# Side-chain replacements in an antibody against a Lachnospiraceae SH3b domain

The starting design is an antibody Fv that sits mostly on loops of its target, an SH3b domain-containing protein from Lachnospiraceae.

Starting design: VH: QVQLVQSGAEVKKPGASVKVSCKAFGYTFTDHQMHWVRQAPGQGLEWVGWINPDSGRTNYAQKFQGRVTMTRDTSISTAYMELSRLRSDDTAVYYCARADEEYIALGIWGQGTMVTVSS VL: DIQMTQSPSSVSASVGDRVTIACRASESVRRLLNWYQQRPGKAPQLLIYAASTLDSGVPSRFSGSGSGTDFTLTINSLQPEDFATYYCQQIRSDRRTFGGGTKLEIK

Target: MIYSNATFTPYLVRVSIEDLNIRKGPGTDYDKTGKYTGKGAFTIVEEAEGKGASLWGLLKSYQKKRNGWISLDYAERV

Predicted starting complex, target first:
């Protein structure tokens, strides 16, 4: 594993479905938080591979308690 | 064993309503959207809509807006589709189908319910 | 809503043939495209999801490819049990849509 000396650059995505699960980790083998993103724009602050999607993204949301991992299959960079 | 069992065939007159049930077995009902898909005789598959059994939220195909209502009863793991103001071209087999948890694919299908609308 | 167009609407082929079925979306669905098989008198069955991933238990003679708007389902070495109608479905949006179907008849 190459230690990355490049910081991850956060980016915005638009989520196209209402009931996108927010999970405690990057994969369907991690528990759901019980919350959904809803449609809209969200900031991705980390990416990871995991089961059940081509790529997982970590959300950062200060006040909504919607921090967690989502499938990026339903998220498009804006 | 994961299974979806639907209510029996219905014969209705134009203008009536029909309510089809879909009982789920072998999985956590609230973890998976339930989709409804119909197929008129000799025709292709037509997506009607979905319900999220957890939230009760629904989404319907445009052509069914105002005529379809999807509901569920989580205490008996059962989803329902009601179609009102029936027309002869609503004659079809109506399927329920379970999506996977990330809503990617309809992997489990009910046996289908034939709804016939005739005078 | 995203329109899905399948071609051909029907095809007749012999056991052992290679058959390719096309599906086109009216706008990009990325890789969010599924394929279903429906044998006569039966409910549909999932074959392929995420454009190219075979569902559990699906024979390796089936394959899917494509992204964006253009997708193909290929059946290599056609078998008698492959007589069915095949449907694509986009899952990019909440309002899912199916293609019109391709009926495959085995000679």
């Amino acid at each position: 594993m190459i230690y990355s000396n490049a910081t991850f650059t956060p980016y915005l995505v638009r989520v196209s479905i209402e009931d996108l699960n927010i999970r405690k980790g990057p994969g369907t083998d991690y528990d759901k938080t019980g919350k959904y993103t809803g449609k809209g724009a969200f900031t991705i602050v980390e990416e990871a591979e995991g089961k059940g999607a081509s790529l997982w993204g970590l959300l950062k949301s200060y006040q909504k308690k919607r921090n967690g991992w989502i499938s990026l299959d339903y998220a498009e960079r804006v | 064993q994961v299974q979806l069992v639907q209510s029996g065939a219905e014969v209705k007159k134009p203008g009536a309503s029909v309510k089809v049930s879909c009982k789920a077995f072998g999985y956590t009902f609230t973890d998976h959207q339930m989709h409804w898909v119909r197929q008129a005789p000799g025709q292709g598959l037509e997506w009607v809509g979905w319900i999220n059994p957890d939230s009760g939220r629904t989404n319907y195909a445009q052509k069914f807006q105002g005529r379809v209502t999807m509901t569920r009863d989580t205490s008996i793991s059962t989803a329902y589709m009601e179609l009102s103001r029936l027309r002869s071209d609503d004659t079809a087999v109506y399927y329920c189908a379970r999506a996977d948890e990330e809503y990617i694919a309809l992997g489990i299908w009910g046996q289908g319910t034939m709804v016939t609308v005739s005078s | 809503d995203i329109q899905m167009t399948q071609s051909p609407s029907s095809v007749s082929a012999s056991v052992g043939d290679r058959v390719t079925i096309a599906c086109r979306a009216s706008e990009s669905v990325r890789r969010l495209l599924n394929w279903y098989q429906q044998r006569p008198g039966k409910a549909p069955q999932l074959l392929i999801y995420a454009a190219s991933t075979l569902d559990s238990g699906v024979p390796s003679r089936f394959s899917g490819s494509g992204s964006g708007t253009d997708f193909t389902l290929t059946i290599n070495s056609l078998q008698p049990e492959d007589f069915a109608t095949y449907y694509c479905q986009q899952i990019r949006s909440d309002r899912r849509t199916f293609g019109g179907g391709t009926k495959l008849e085995i000679k």

All structures and outcomes here are computed, and none has been confirmed by experiment. Binder residues carry H: for the heavy chain or L: for the light, and target residues have no prefix. Numbering runs sequentially along each chain.

In CDR-H2, H:N52, H:D54 and H:R57 gather around E18, D19 and Y36. The acidic H:D31, H:E101 and H:E102 face the basic R23 and K32. On the light chain, L:L32 rests against D73 and Y74, L:R92 pairs with E76, and L:D94 pairs with K39. Each mutant is made from, and compared with, the best design so far, called the incumbent.

## 1. H:I104

Is it true that I to K at position H:104 leaves binding unaffected?

Result: No, predicted binding rises, and this mutant becomes the incumbent. The CDR-H3 isoleucine only grazes Y74, whereas lysine hydrogen-bonds to the backbone of D19. A long side chain with a polar tip seems to suit this spot, even though H:E101 loses its salt bridge to R23.

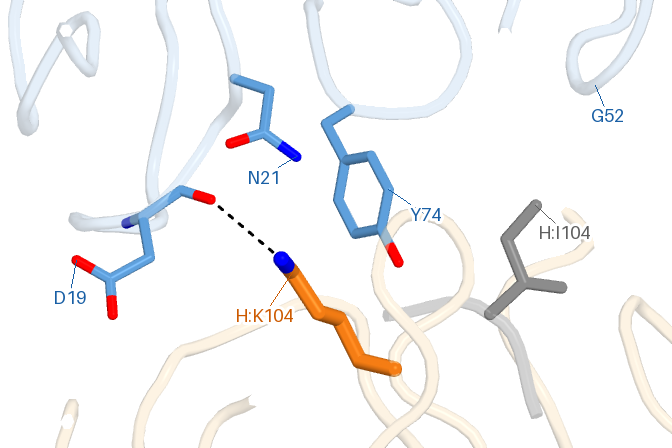
I to K at position H:104, with the old side chain gray, the new one orange, and target residues D19, N21, G52 and Y74 blue. Here and below, any dashes link polar atoms that lie close in one sampled model; the text goes by what most predictions agree on, which may be fewer bonds.

## 2. L:L32

Does L to F at position L:32 damage binding?

Result: It does; predicted binding suffers badly. This CDR-L1 leucine lies against D73 and Y74. The larger ring may not fit there, but the mutant cannot be placed reliably on the target, so its contacts are unknown.

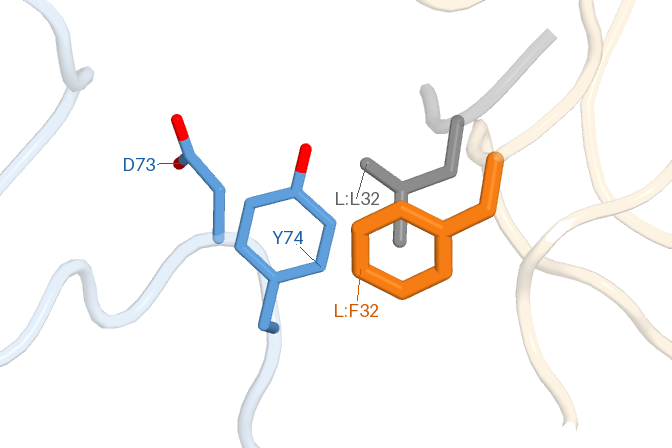
L to F at position L:32, beside target D73 and Y74.

## 3. L:L32

Could you say whether L to T at position L:32 is likely to hurt the interaction?

Result: Yes, it is predicted to hurt. Threonine keeps the contact with Y74 but not with D73, and H:N52 loses its hydrogen bond to Y36. The shorter, more polar side chain probably fills the space less well.

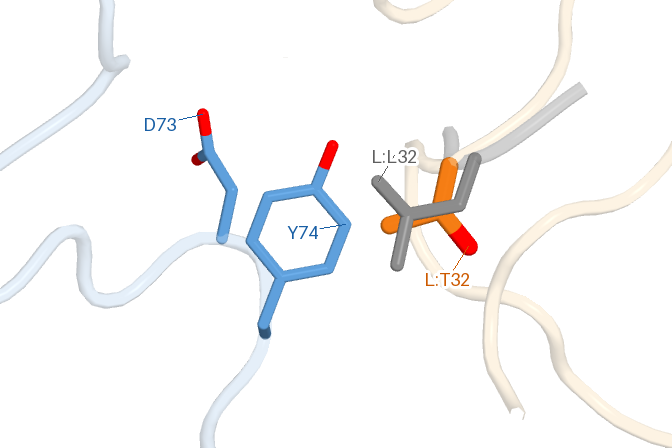
L to T at position L:32, with target D73 and Y74.

## 4. H:E102

How does predicted affinity change with E to Y at position H:102?

Result: Predicted affinity falls sharply. This CDR-H3 glutamate forms a salt bridge with R23, hydrogen-bonds to N21, and lies against T28 and W56. Tyrosine gives no dependable model of the complex, plausibly because it removes the charge and adds bulk.

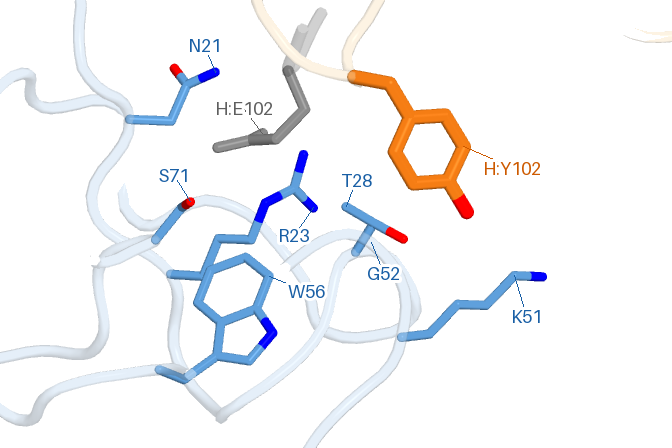
E to Y at position H:102, among target residues including N21, R23, T28 and W56.

## 5. L:R92

How would you describe the impact of R to D at position L:92?

Result: Strongly negative, by prediction. The CDR-L3 arginine forms a salt bridge with E76. Aspartate would put a negative charge near that glutamate, so repulsion is a reasonable inference, although the mutant's placement is too uncertain to show it.

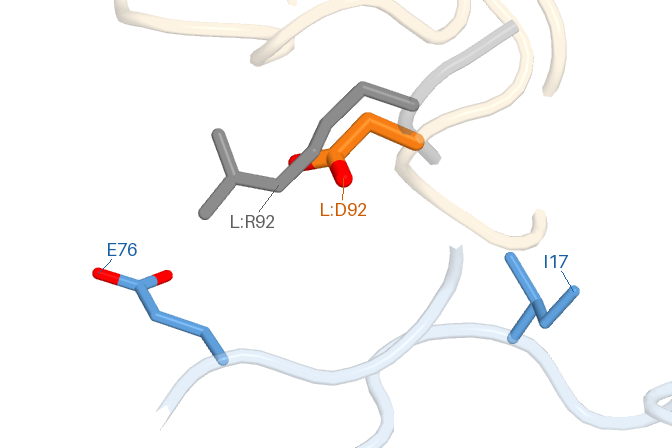
R to D at position L:92, near target I17 and E76.

## 6. H:N52

Is it true that N to T at position H:52 leaves binding unaffected?

Result: No, predicted binding drops steeply. The CDR-H2 asparagine hydrogen-bonds to both D19 and Y36, while threonine merely leans on Y36. The salt bridges from H:R57 to D19 and from H:D31 to K32 also disappear, suggesting that the amide helps align the wider interface.

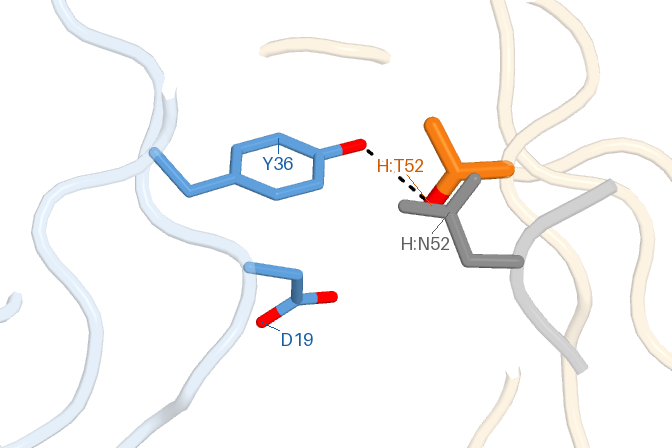
N to T at position H:52, with target D19 and Y36.

## 7. H:S55

Does S to I at position H:55 damage binding?

Result: It doesn't; predicted binding improves, and the replacement joins H:K104 in the incumbent. The CDR-H2 serine has no lasting target contact, but isoleucine settles against Y36, whose ring probably favors a nonpolar neighbor. H:E101 also regains its salt bridge to R23, and H:K104 now rests on Y74.

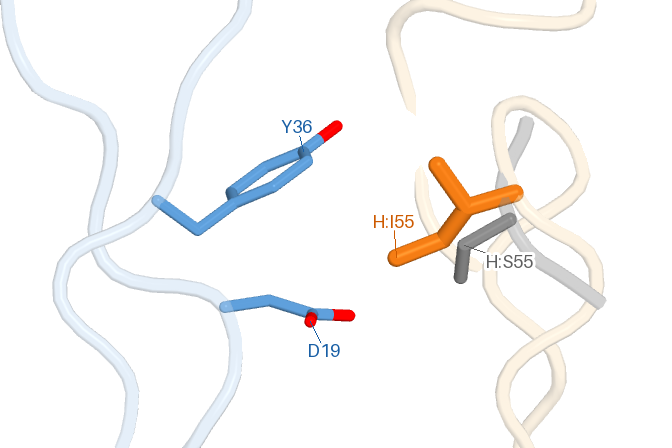
S to I at position H:55, with target D19 and Y36.

## 8. L:D55

Could you say whether D to Q at position L:55 is likely to hurt the interaction?

Result: No, the predicted interaction stays about the same, and the incumbent remains. Neither side chain at this CDR-L2 position steadily touches the target, which may be why removing the charge matters little.

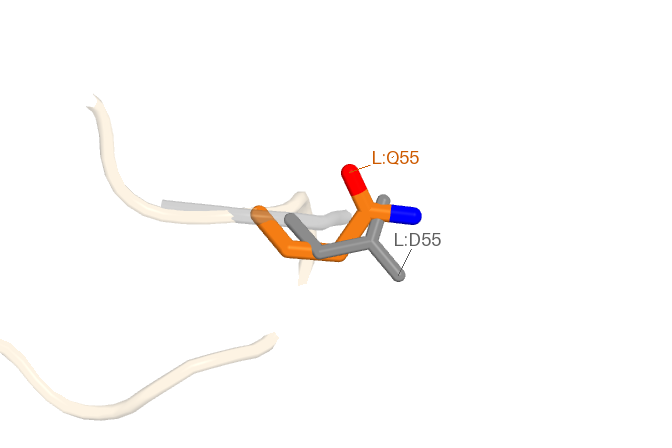
D to Q at position L:55, with no target residue near enough to draw.

## 9. L:R31

What happens to predicted affinity with R to K at position L:31?

Result: Predicted affinity holds steady, and the replacement is not kept. The positive charge is preserved, and although both of its CDR-L1 neighbors engage the target, this position makes no consistent contact with either side chain.

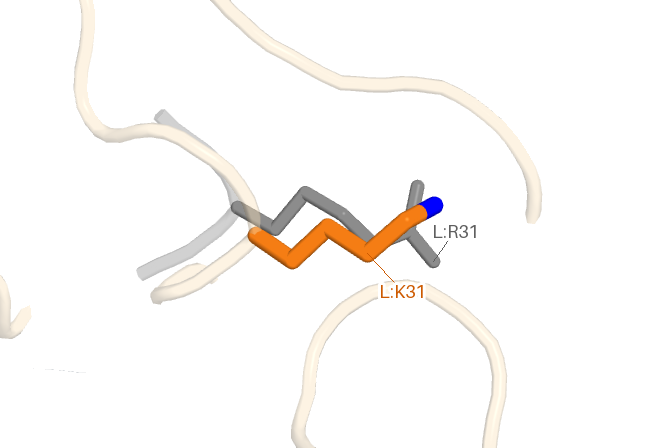
R to K at position L:31, with no target residue within drawing range.

## 10. H:Y103

How would you describe the impact of Y to G at position H:103?

Result: Negative, according to the prediction. In the incumbent, this tyrosine lies against G52 and A53 and hydrogen-bonds to the A53 backbone, while its own backbone bonds to Y74. Glycine only brushes Y74, and H:Q33 and H:K104 lose their hydrogen bonds to D19. A few contacts form elsewhere, but removing the ring probably costs packing and loosens CDR-H3.

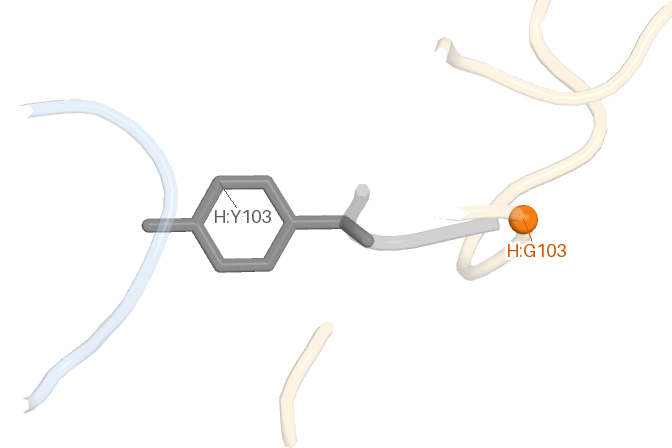
Y to G at position H:103, with the old binder overlaid on the new pose and no target residue near enough to draw.

## 11. H:A105

Is it true that A to F at position H:105 leaves binding unaffected?

Result: No, predicted binding rises, and the incumbent now carries H:F105 alongside H:I55 and H:K104. Neither alanine nor phenylalanine keeps a contact with the target, so contacts do not explain the gain. The ring might support the shape of CDR-H3, but that is conjecture.

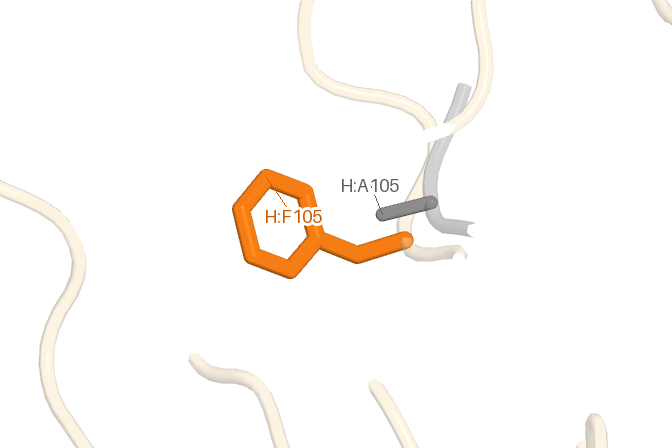
A to F at position H:105, with no target residue close enough to show.

## 12. L:L32

Does L to I at position L:32 damage binding?

Result: It does; predicted binding suffers greatly. Leucine rests on Y74 in the incumbent, whereas isoleucine loses that contact and scarcely reaches D73. Heavy-chain contacts shift too, with H:Q33 and H:W50 letting go of D19. Since the two side chains are isomers, the position of the branch appears to matter.

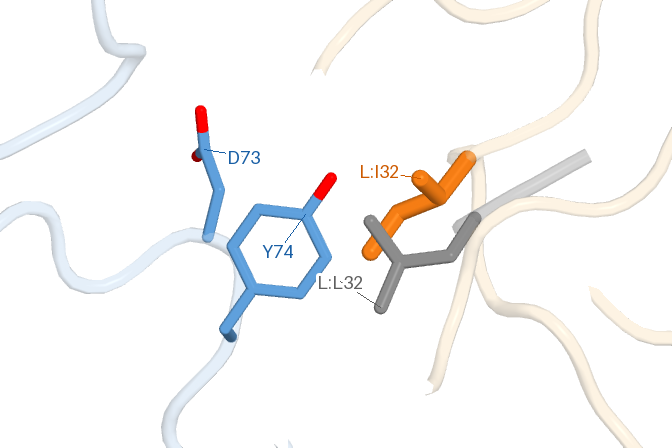
L to I at position L:32, near target D73 and Y74.

## 13. L:L32

Is L to K at position L:32 likely to hurt the interaction?

Result: Yes, it is predicted to hurt severely. Lysine touches both D73 and Y74 and adds a hydrogen bond to the D73 backbone, so its own contacts do not explain the loss. As with isoleucine, H:Q33 and H:W50 lose D19. Taken together, the replacements here suggest that leucine's particular shape helps seat the Fv.

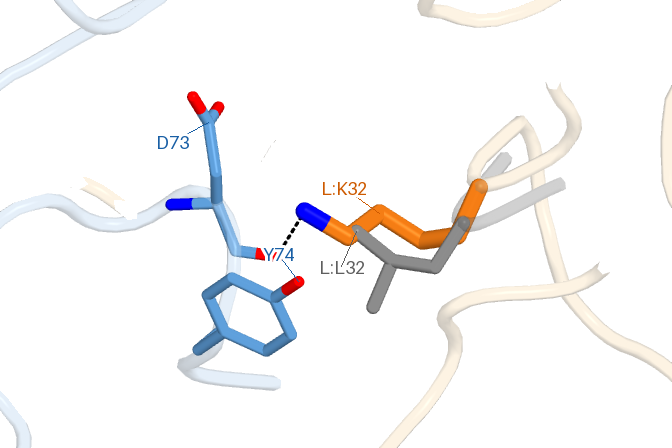
L to K at position L:32, alongside target D73 and Y74.

## 14. H:N52

How does predicted affinity change with N to S at position H:52?

Result: Predicted affinity falls a long way, and no trustworthy binding arrangement emerges. Serine, like threonine, offers a short hydroxyl side chain, which probably cannot bridge D19 and Y36 as the asparagine amide does.

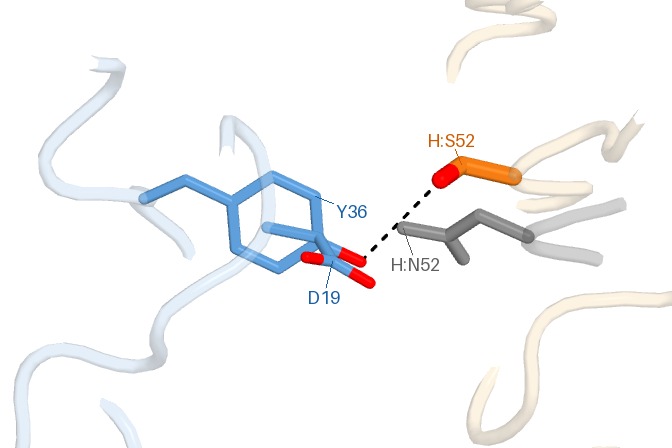
N to S at position H:52, beside target D19 and Y36.

## 15. H:R57

How would you describe the impact of R to K at position H:57?

Result: The predicted impact is strongly negative. Both side chains reach from CDR-H2 to lie along E18, but arginine forms its salt bridge with D19 and lysine with E18. H:N52 also loses its packing against D19, and the acidic L:D94 ends up near that aspartate. Positive charge alone seems insufficient without arginine's reach and broad guanidinium group.

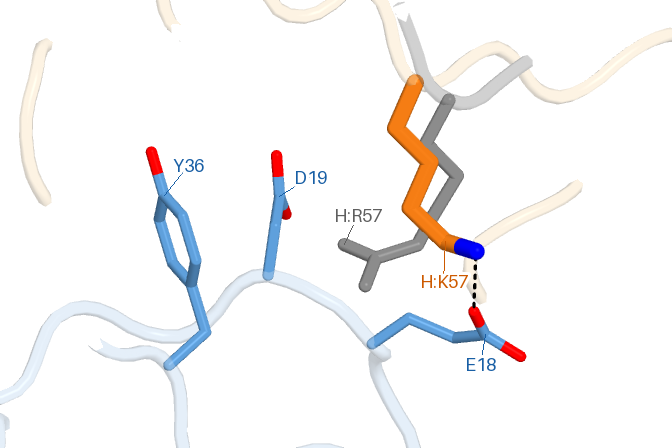
R to K at position H:57, with target E18, D19 and Y36.

## What the target wants from a binder

The best design overall is mutant 11, which combines S to I at position H:55, I to K at position H:104, and A to F at position H:105. It is predicted to bind far better than the starting design, and its interface is modelled with confidence.

Final design: VH: QVQLVQSGAEVKKPGASVKVSCKAFGYTFTDHQMHWVRQAPGQGLEWVGWINPDIGRTNYAQKFQGRVTMTRDTSISTAYMELSRLRSDDTAVYYCARADEEYKFLGIWGQGTMVTVSS VL: DIQMTQSPSSVSASVGDRVTIACRASESVRRLLNWYQQRPGKAPQLLIYAASTLDSGVPSRFSGSGSGTDFTLTINSLQPEDFATYYCQQIRSDRRTFGGGTKLEIK

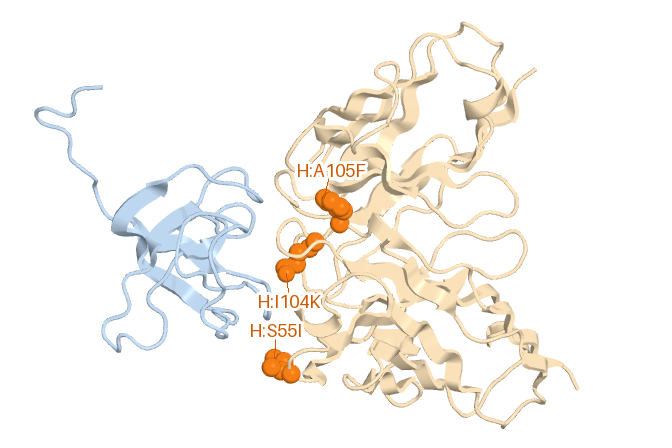
The final complex, with the target pale blue, the binder pale orange, and side chains that differ from the start as orange spheres.

Around D19 and Y36, the predictions favor an amide at H:52 that bonds to both, arginine at H:57 to pair with D19, lysine at H:104 to reach its backbone, and nonpolar isoleucine at H:55 against Y36. Elsewhere they favor complementary charges, with glutamate at H:102 facing R23 and arginine at L:92 facing E76. For packing, they prefer tyrosine at H:103 over G52 and A53, and leucine at L:32 against Y74. Phenylalanine at H:105 is also favored, for no reason the contacts reveal.

The replacements tried at L:31 and L:55 make little predicted difference. The predictions argue against breaking the charge pairs, stripping the ring from H:103, or putting a bulkier, smaller or charged side chain at L:32. They also warn against trusting chemical similarity at the interface, since L to I at position L:32, N to S at position H:52 and R to K at position H:57 all bring large predicted losses.